Nanobody mutations against a Thiomonas HAD-superfamily hydrolase

This site posed a problem of mixed chemistry: a binder had to cover a largely nonpolar helical surface while also accommodating neighbouring loops that carry both positive and negative charges. The target was a PSPase-like hydrolase of HAD subfamily IB from an unclassified Thiomonas, and the binder was a 126-residue nanobody.

Target sequence: MKNNSPVWAAFDFDGTLTQRDSLLPFLRQVLGAGRLAATLTMQAPWLAAYAVGLLANDRAKARLLRHTLGGMHRSILQEHGKSYATNTLPQLLRPAMMQRLRQHQAQGHTCVLVTASLTLYTQDWGLTAGLTQVIGSELAYDENGLATGALQGKNCYGAEKAVRLRELLPSNAKLYAYGDSRGDLEMLAMADKAWVINQENDYGRKLPELK

Starting nanobody: QVQLQESGGGLVMTGGSLRLSCAVSGRTDGLYLMAWFRQAPGKEREFVSGMILIGGITYSADSVKDRFTISRDKTKNTVYLQMNSLKPEDTAVYYCAATSYSLFARMGFPSEYDYWGQGTQVTVSS

This is the structural model for those sequences.
């Protein structure tokens, strides 16, 4: 009876499938090292306000995106996203976690990416990696095709990850979830089996075998 | 990969001073936050002091904020914790930590840091 339940595996991206942040190297590709450094220096007070709890996550992210990507045309950003997904992102991946993804795929499980990272670059990478769907944060564009700095809809972070994943899951699905400790608590809590990828499991190398 | 090595711990009398060092090696591009944490026996690891590397903005826990100062020497890739007016309750293992996961990390939470040193013991005697 229950062995007909579909099996899904949901993966966070930054820190889970990747060894480090994927946004900063992307911004460096788009702006170059010099312009990125100057922009981050000018934004340091707001980044500090976020780090000590005085500024909300979505506000801090929108401010940074406005001052880095704002005013750029969709087509230019999409070219950067495709290039980044092909040439740079593979170097950031955790091999052990990619092996875990492949194990789920080999068992016929539906694998999805659920990330606060921009779909601008995670969408193309995810499809090439064989993920069924990429759920992520999307840039907003104005009627002239220029990035506004805002996100289209909500940031795919925290509870929003769980909301979006629940809308996609079949009602009888068995769910595996992989994430980190801050932006994934709600997604991890909804899963039948969940892991926080951290030093304790040697960043995925010491996960229990997938049966 | 980033490696962190603490030094400078030891035994000191109440009212004394110590300077802890955290040497940073490996791929240091993209580091964003560095911090000192401490853990006394039987207690949870707690935030002591931290720095946003861009701009050099620092923040310290209330219990130490007028006694401890975090600083950095970029030319030596070293972060320091100057500890003054030490008290017995400062006795702990002190850990250096760093993160490059996201520009949106919260400074005071150990889970935000992906690189840790081995720790150095500080003992403050009466």

All structures and binding effects described here came from computation, and none was measured. Numbering runs sequentially along each chain, without an antibody scheme, and residues belong to the binder unless assigned to the target. Each variant was made from the best design so far, called the parent, and compared with it.

Gly108Phe replaced a CDR3 glycine that had no consistent contact with the target. The variant was flagged as probably tighter than the starting design and became the parent. Phe108 lay against target Val52, and the ring likely helped by covering a nonpolar side chain that glycine could not reach. Elsewhere, Asp29 gained a salt bridge to target Arg20.

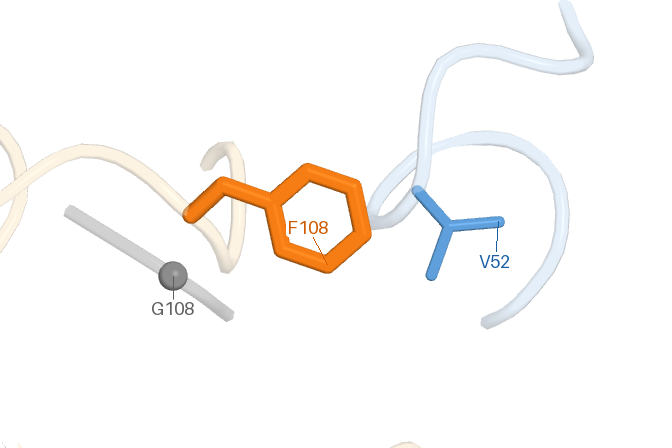
Gly108Phe beside target Val52, with the old residue in gray, the new in orange and the target in blue. Each close-up shows one of several predicted models, with close polar atoms joined by dashes; the text follows the consensus of the predictions, so the two can differ.

Tyr32His/Ser100Glu/Phe108Leu altered a CDR1 tyrosine resting on target Leu47, a serine grazing target Arg20, Asp21 and Arg182, and the ring on target Val52. Applied to the parent, these mutations yielded a looser predicted binder and were dropped. Leu108 still reached the valine, but His32 and Glu100 found no lasting partners. The Asp29 salt bridge disappeared, as did a hydrogen bond from Arg106 to the backbone of target Leu55. Any of the mutations could have contributed.

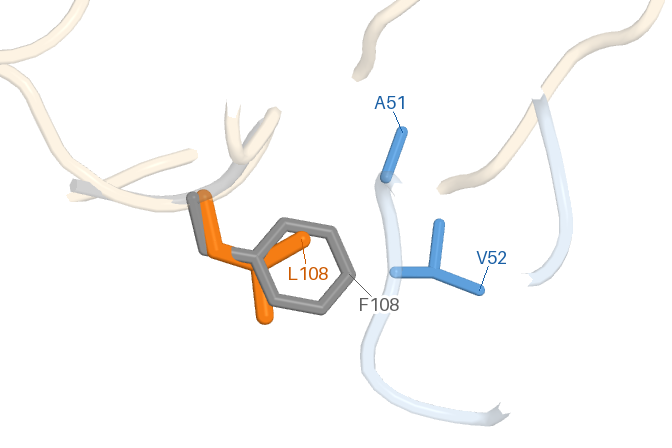
Phe108Leu beside target Ala51 and Val52.

In Tyr32Phe/Tyr101Gly/Glu112Gln, the outgoing Tyr32 had touched target Leu47, Tyr101 had lain along target Gly15, Gln19 and Arg20 with a hydrogen bond to the glutamine's backbone, and Glu112 had leaned on target Arg182. Were the binder to take on all three, the expected result would be improved binding, so they were carried forward. Gln112 kept the arginine contact and added a backbone hydrogen bond to it, and Ile52 reached target Ala51. However, Phe32 had no regular partner, Gly101 only skimmed the target's loops, and Phe104 lost a backbone hydrogen bond to target Tyr50. The contacts did not clearly explain the gain.

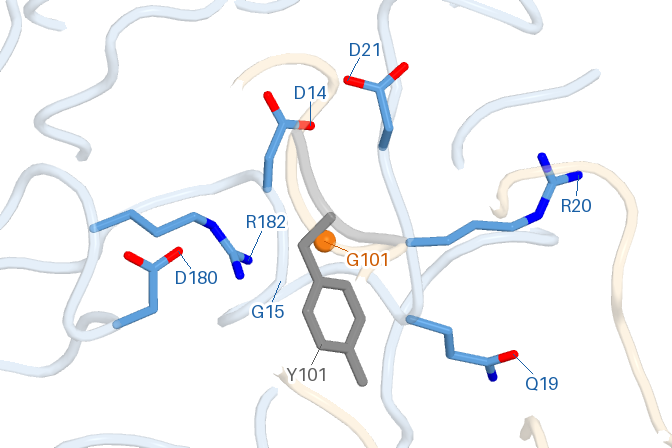
Tyr101Gly among target Asp14, Gly15, Gln19, Arg20, Asp21 and Arg182.

Thr99Val exchanged a hydroxyl for a methyl group on a CDR3 residue that just brushed target Arg182. Owing to this mutation, the modelled interaction was reinforced, and Val99 was kept. Valine touched the arginine as lightly as threonine had, and Ile52 lost target Ala51, so the interface offered no explanation. An effect on the loop's own packing was one possibility.

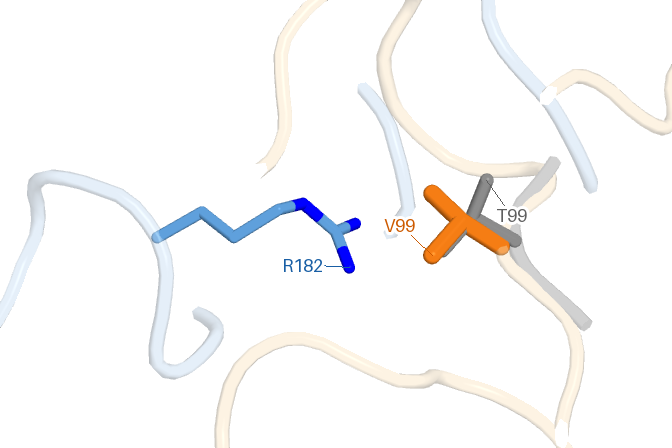
Thr99Val near target Arg182.

Arg106Leu/Asp114Leu/Tyr115Phe changed three polar CDR3 side chains. Arg106 had rested on target Tyr50 and hydrogen-bonded to the backbones of target Tyr50 and Leu55. Asp114 had formed a salt bridge with target Arg182, Tyr115 had bonded to the backbone of target Gln19, and both had contacted target Tyr203. With these mutations, predicted affinity fell steeply, and the parent stayed. No reliable binding arrangement emerged. None of the new side chains can form hydrogen bonds, which plausibly left the loop poorly anchored.

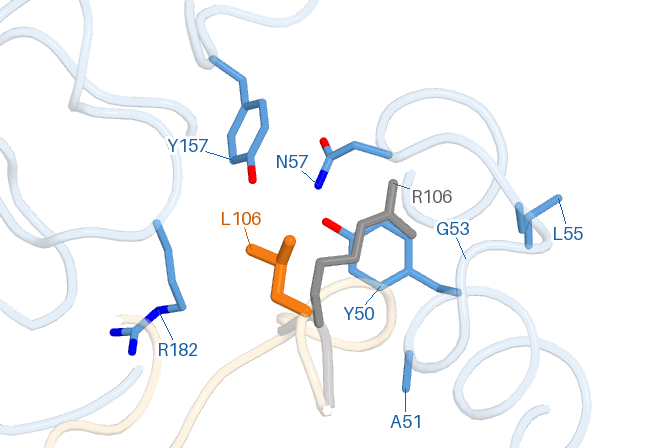
Arg106Leu overlaid on the parent's pose, near target Tyr50, Ala51 and Leu55.

Phe32His/Tyr59Met/Gln112Tyr replaced a ring that by now sat against target Asp21 and Leu24, a CDR2 tyrosine on target Val52, and the glutamine at target Arg182. It was flagged as probably far looser than the parent and was discarded. The variant could not be placed on the target with confidence, so the cause remained open.

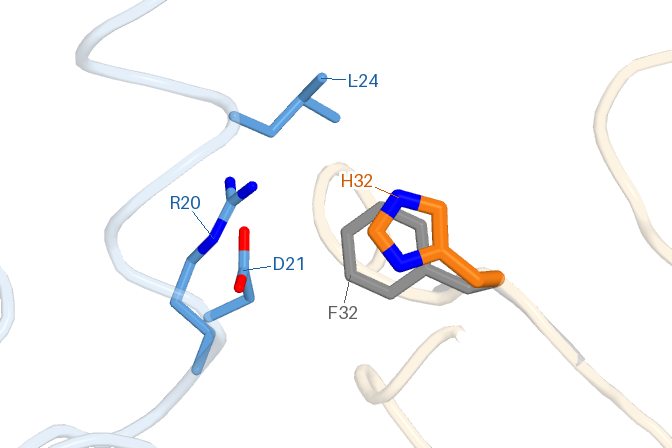
Phe32His superimposed on the parent's pose, with target Arg20, Asp21 and Leu24.

Arg27Tyr/Ser102Trp/Phe104Asp involved an arginine hydrogen-bonded to target Gln19, a serine against target Arg182, and a phenylalanine nestled among target Leu47, Tyr50, Ala60, Lys61 and Leu64. In this binder, the combination yielded much weaker computed binding and was not kept. Its position on the target was uncertain. Burying a carboxylate in the largely nonpolar Phe104 pocket would be costly, although the bulk of Trp102 or the removal of Arg27 may also have mattered.

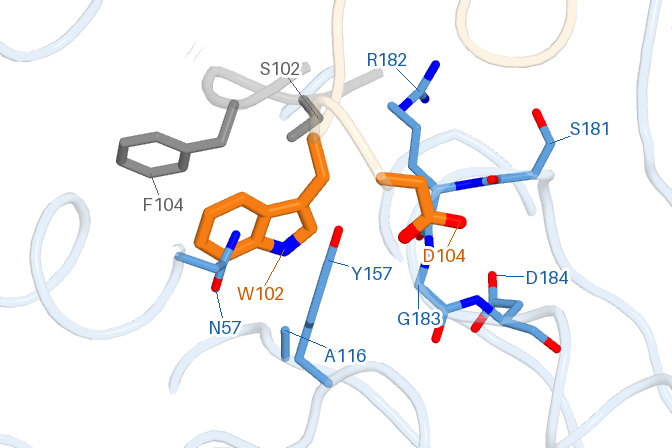
Phe104Asp and Ser102Trp laid onto the parent's pose, near target Asn57, Tyr157, Ser181, Arg182 and Asp184.

Before Asp29Trp/Gly30Asp/Met107Trp, Asp29 had paired with target Arg20, Gly30 had grazed that arginine, and Met107 had met target Ala51 through packing and a backbone-to-backbone hydrogen bond. Were the binder to adopt this set, the predicted result would be a large loss of binding, so the parent stood. Asp30 took over the salt bridge, Trp29 reached target Arg28, and Trp107 kept the backbone bond while spreading over target Ala48, Ala51 and Val52. Meanwhile, Arg27 left target Gln19 and approached the like charge of target Arg20, and Phe32 traded target Asp21 and Leu24 for Leu47. The disturbance to CDR1 may have outweighed the added packing.

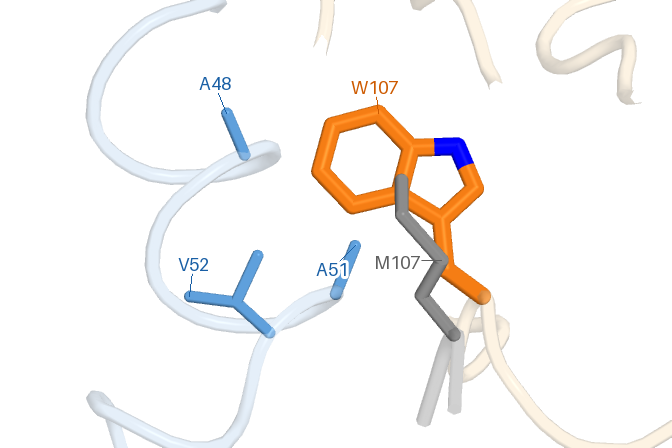
Met107Trp beside target Ala48, Ala51 and Val52.

Gln112Glu restored the original residue where glutamine had packed against target Arg182 and made a backbone hydrogen bond to it. With this reversal, computed affinity fell, and Gln112 was retained. Glu112 formed a salt bridge with the arginine, but the backbone bond vanished, as did the bond from Arg27 to target Gln19. Since Asp114 already paired with that arginine, a second carboxylate may have gained too little to repay its loss of surrounding water.

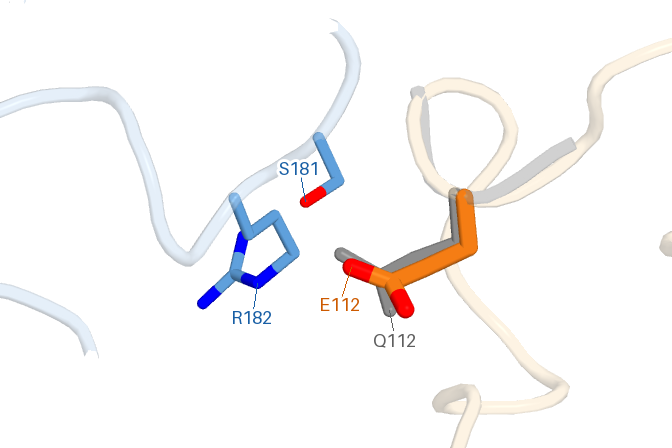
Gln112Glu next to target Ser181 and Arg182.

Ala105Gln lengthened a CDR3 side chain in glancing contact with target Tyr50, Ala51 and Arg182. The prediction flagged it as much looser than the parent, and alanine stayed. There was no dependable model of the complex to inspect, but the space between the target's helix and loop may have been too tight for glutamine.

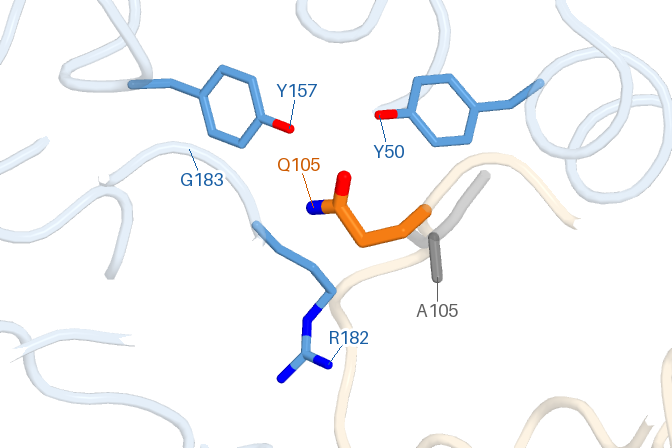
Ala105Gln placed on the parent's pose, among target Tyr50, Tyr157, Arg182 and Gly183.

Phe32Ile put a branched aliphatic side chain in place of the ring on target Asp21 and Leu24. Applied alone, it yielded a looser modelled binder and was set aside. Ile32 scarcely reached the leucine. Ser100 lost its backbone bond to target Asp21, Ser102 came off target Arg182, and Arg27 again left target Gln19 for the vicinity of target Arg20. The ring's reach and flat shape probably helped seat both CDR1 and CDR3.

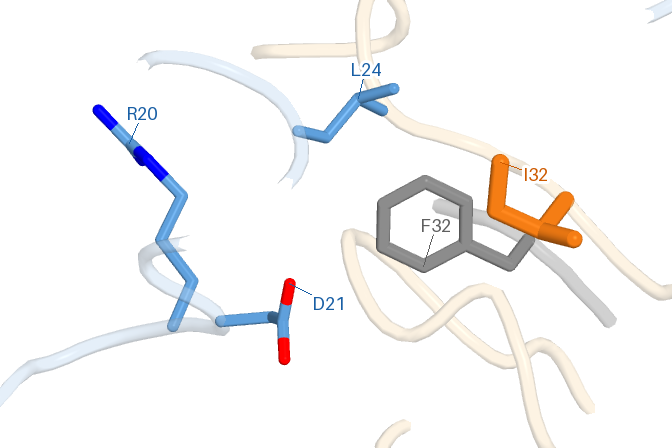
Phe32Ile near target Arg20, Asp21 and Leu24.

Gly30Ser/Ser100Gly/Gly101Tyr changed a glycine grazing target Arg20, a serine bonded backbone to backbone with target Asp21, and the glycine skimming the target's loops. Were the binder to carry these mutations, the computed result would be stronger binding, and the variant became the parent. Ser30 settled against target Arg20, and Gly100 preserved the backbone bond. The restored Tyr101 covered target Asp14, Gly15, Gln19 and Arg20 and hydrogen-bonded to target Arg94, while Ile52 regained target Ala51. These gains apparently outweighed the lost links from Arg27, Asp29 and Asp114 to target Gln19, Arg20 and Tyr203, respectively. Tyr101 had been removed in an earlier favored set, so its value may depend on neighbours such as the flexible Gly100.

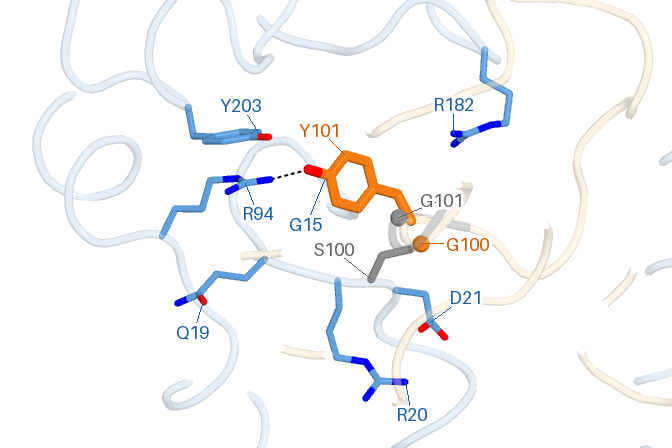
Gly101Tyr and Ser100Gly among target Gly15, Gln19, Arg20, Asp21 and Arg94.

Tyr59Trp/Gly100Val/Asp114Tyr replaced a tyrosine now just brushing target Val52, the glycine bonded to target Asp21, and an aspartate that paired with target Arg182 while lying near the like charge of target Asp180. Due to these mutations, the predicted interaction was severely undermined, and none was kept. Trp59 met target Val52 and Tyr114 met target Gln199, but both the salt bridge and the backbone bond at position 100 were gone. Phe32 left target Asp21 and Leu24 for Leu47, and CDR2 picked up target Thr41 and Pro45, suggesting that the binder had shifted away from its polar anchors.

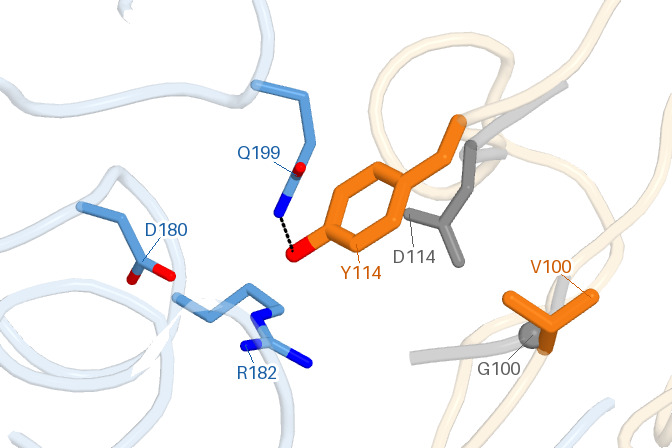
Asp114Tyr and Gly100Val with target Asp180, Arg182 and Gln199, the parent laid onto the variant's pose.

Ile52Leu moved the branch point of a CDR2 side chain lying on target Ala48 and Ala51. With this mutation, predicted affinity stayed about where it was, and the parent was retained. Leu52 touched target Ala44, Leu47 and Ala48, and Leu103 gained target Leu24. One set of nonpolar contacts seemed to substitute for another.

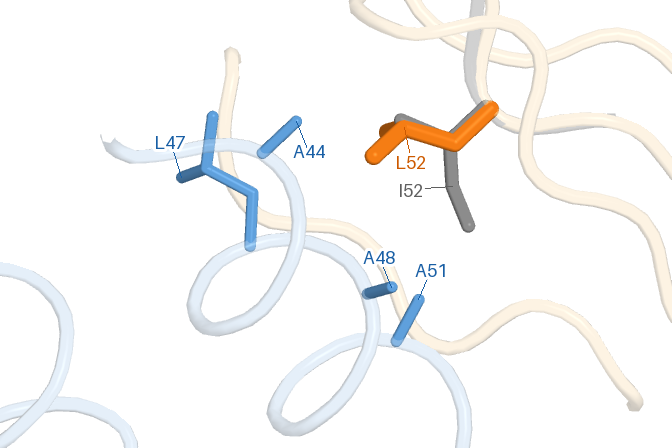
Ile52Leu against target Ala44, Leu47, Ala48 and Ala51.

Phe108Thr exchanged the ring on target Val52 for a small polar side chain. It was flagged as probably looser than the parent, so Phe108 remained. Thr108 made no sustained contact, and Ile52 lost target Ala51. Like the original glycine, threonine was probably too short to cover the valine.

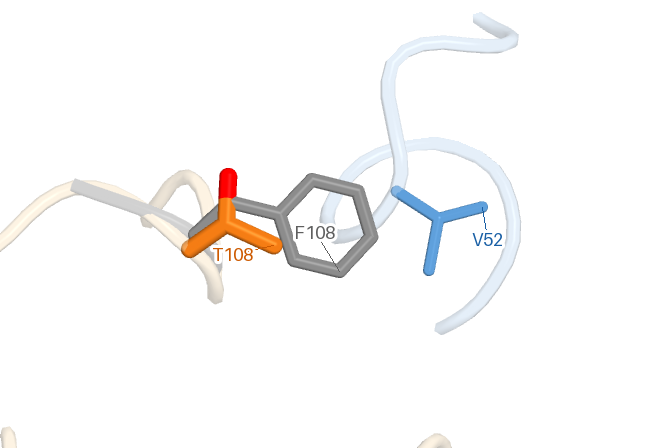
Phe108Thr beside target Val52.

Arg106Ser shortened the residue that lay on target Tyr50 and bonded to the backbones of target Tyr50 and Leu55. On its own, it yielded a weaker predicted binder and was not adopted. Ser106 only grazed target Tyr50 and Ala51, suggesting that a hydrogen-bond donor here also needed arginine's length.

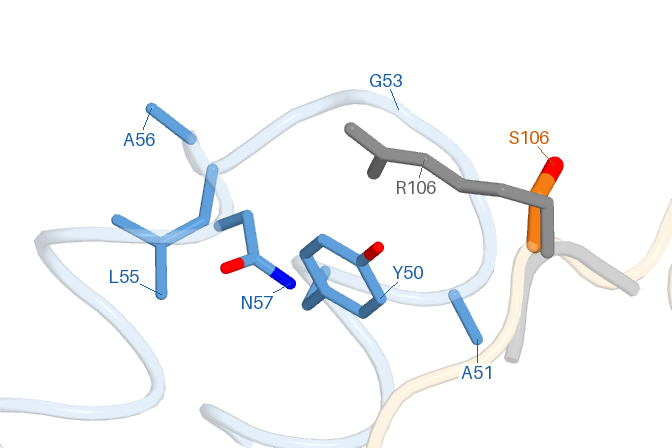
Arg106Ser near target Tyr50, Ala51 and Leu55.

The best design overall was the parent established by Gly30Ser/Ser100Gly/Gly101Tyr. It differed from the start by Gly30Ser/Tyr32Phe/Thr99Val/Ser100Gly/Gly108Phe/Glu112Gln and was predicted to bind far better, with a confidently modelled interface.

Final nanobody: QVQLQESGGGLVMTGGSLRLSCAVSGRTDSLFLMAWFRQAPGKEREFVSGMILIGGITYSADSVKDRFTISRDKTKNTVYLQMNSLKPEDTAVYYCAAVGYSLFARMFFPSQYDYWGQGTQVTVSS

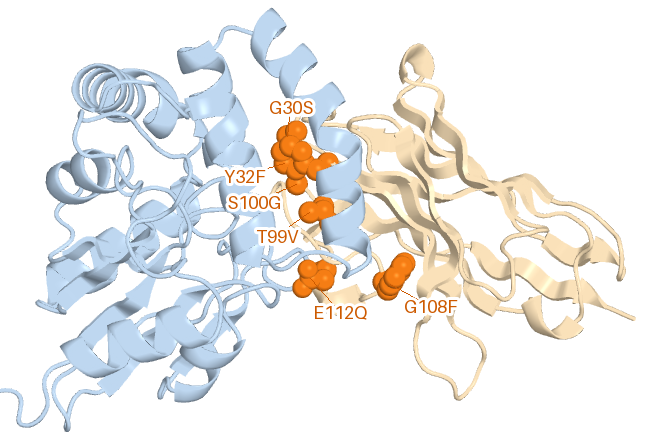
The final complex, with the target in pale blue, the binder in pale orange and side chains that differ from the start as orange spheres.

Against the target's helices, the predictions favored nonpolar packing: Phe108 on target Val52, Phe32 at target Leu24 and nearby Asp21, and aliphatic CDR2 residues, with isoleucine or leucine serving at position 52. Phe104 filled a largely nonpolar pocket, though it was never changed alone. Position 106 called for a long donor able to reach the target's backbone, position 105 for a small side chain, and position 99, for unclear reasons, for valine over threonine.

At the target's loops, the favored design held target Asp21 through the backbone of Gly100, laid Tyr101 alongside, and met target Arg182 with neutral Gln112 and charged Asp114. The predictions argued against shrinking residues 32, 106 or 108, enlarging residue 105, or placing a negative charge at 112. Combinations that stripped polar anchors from CDR3 or introduced tryptophans also fared poorly, even when they made new contacts.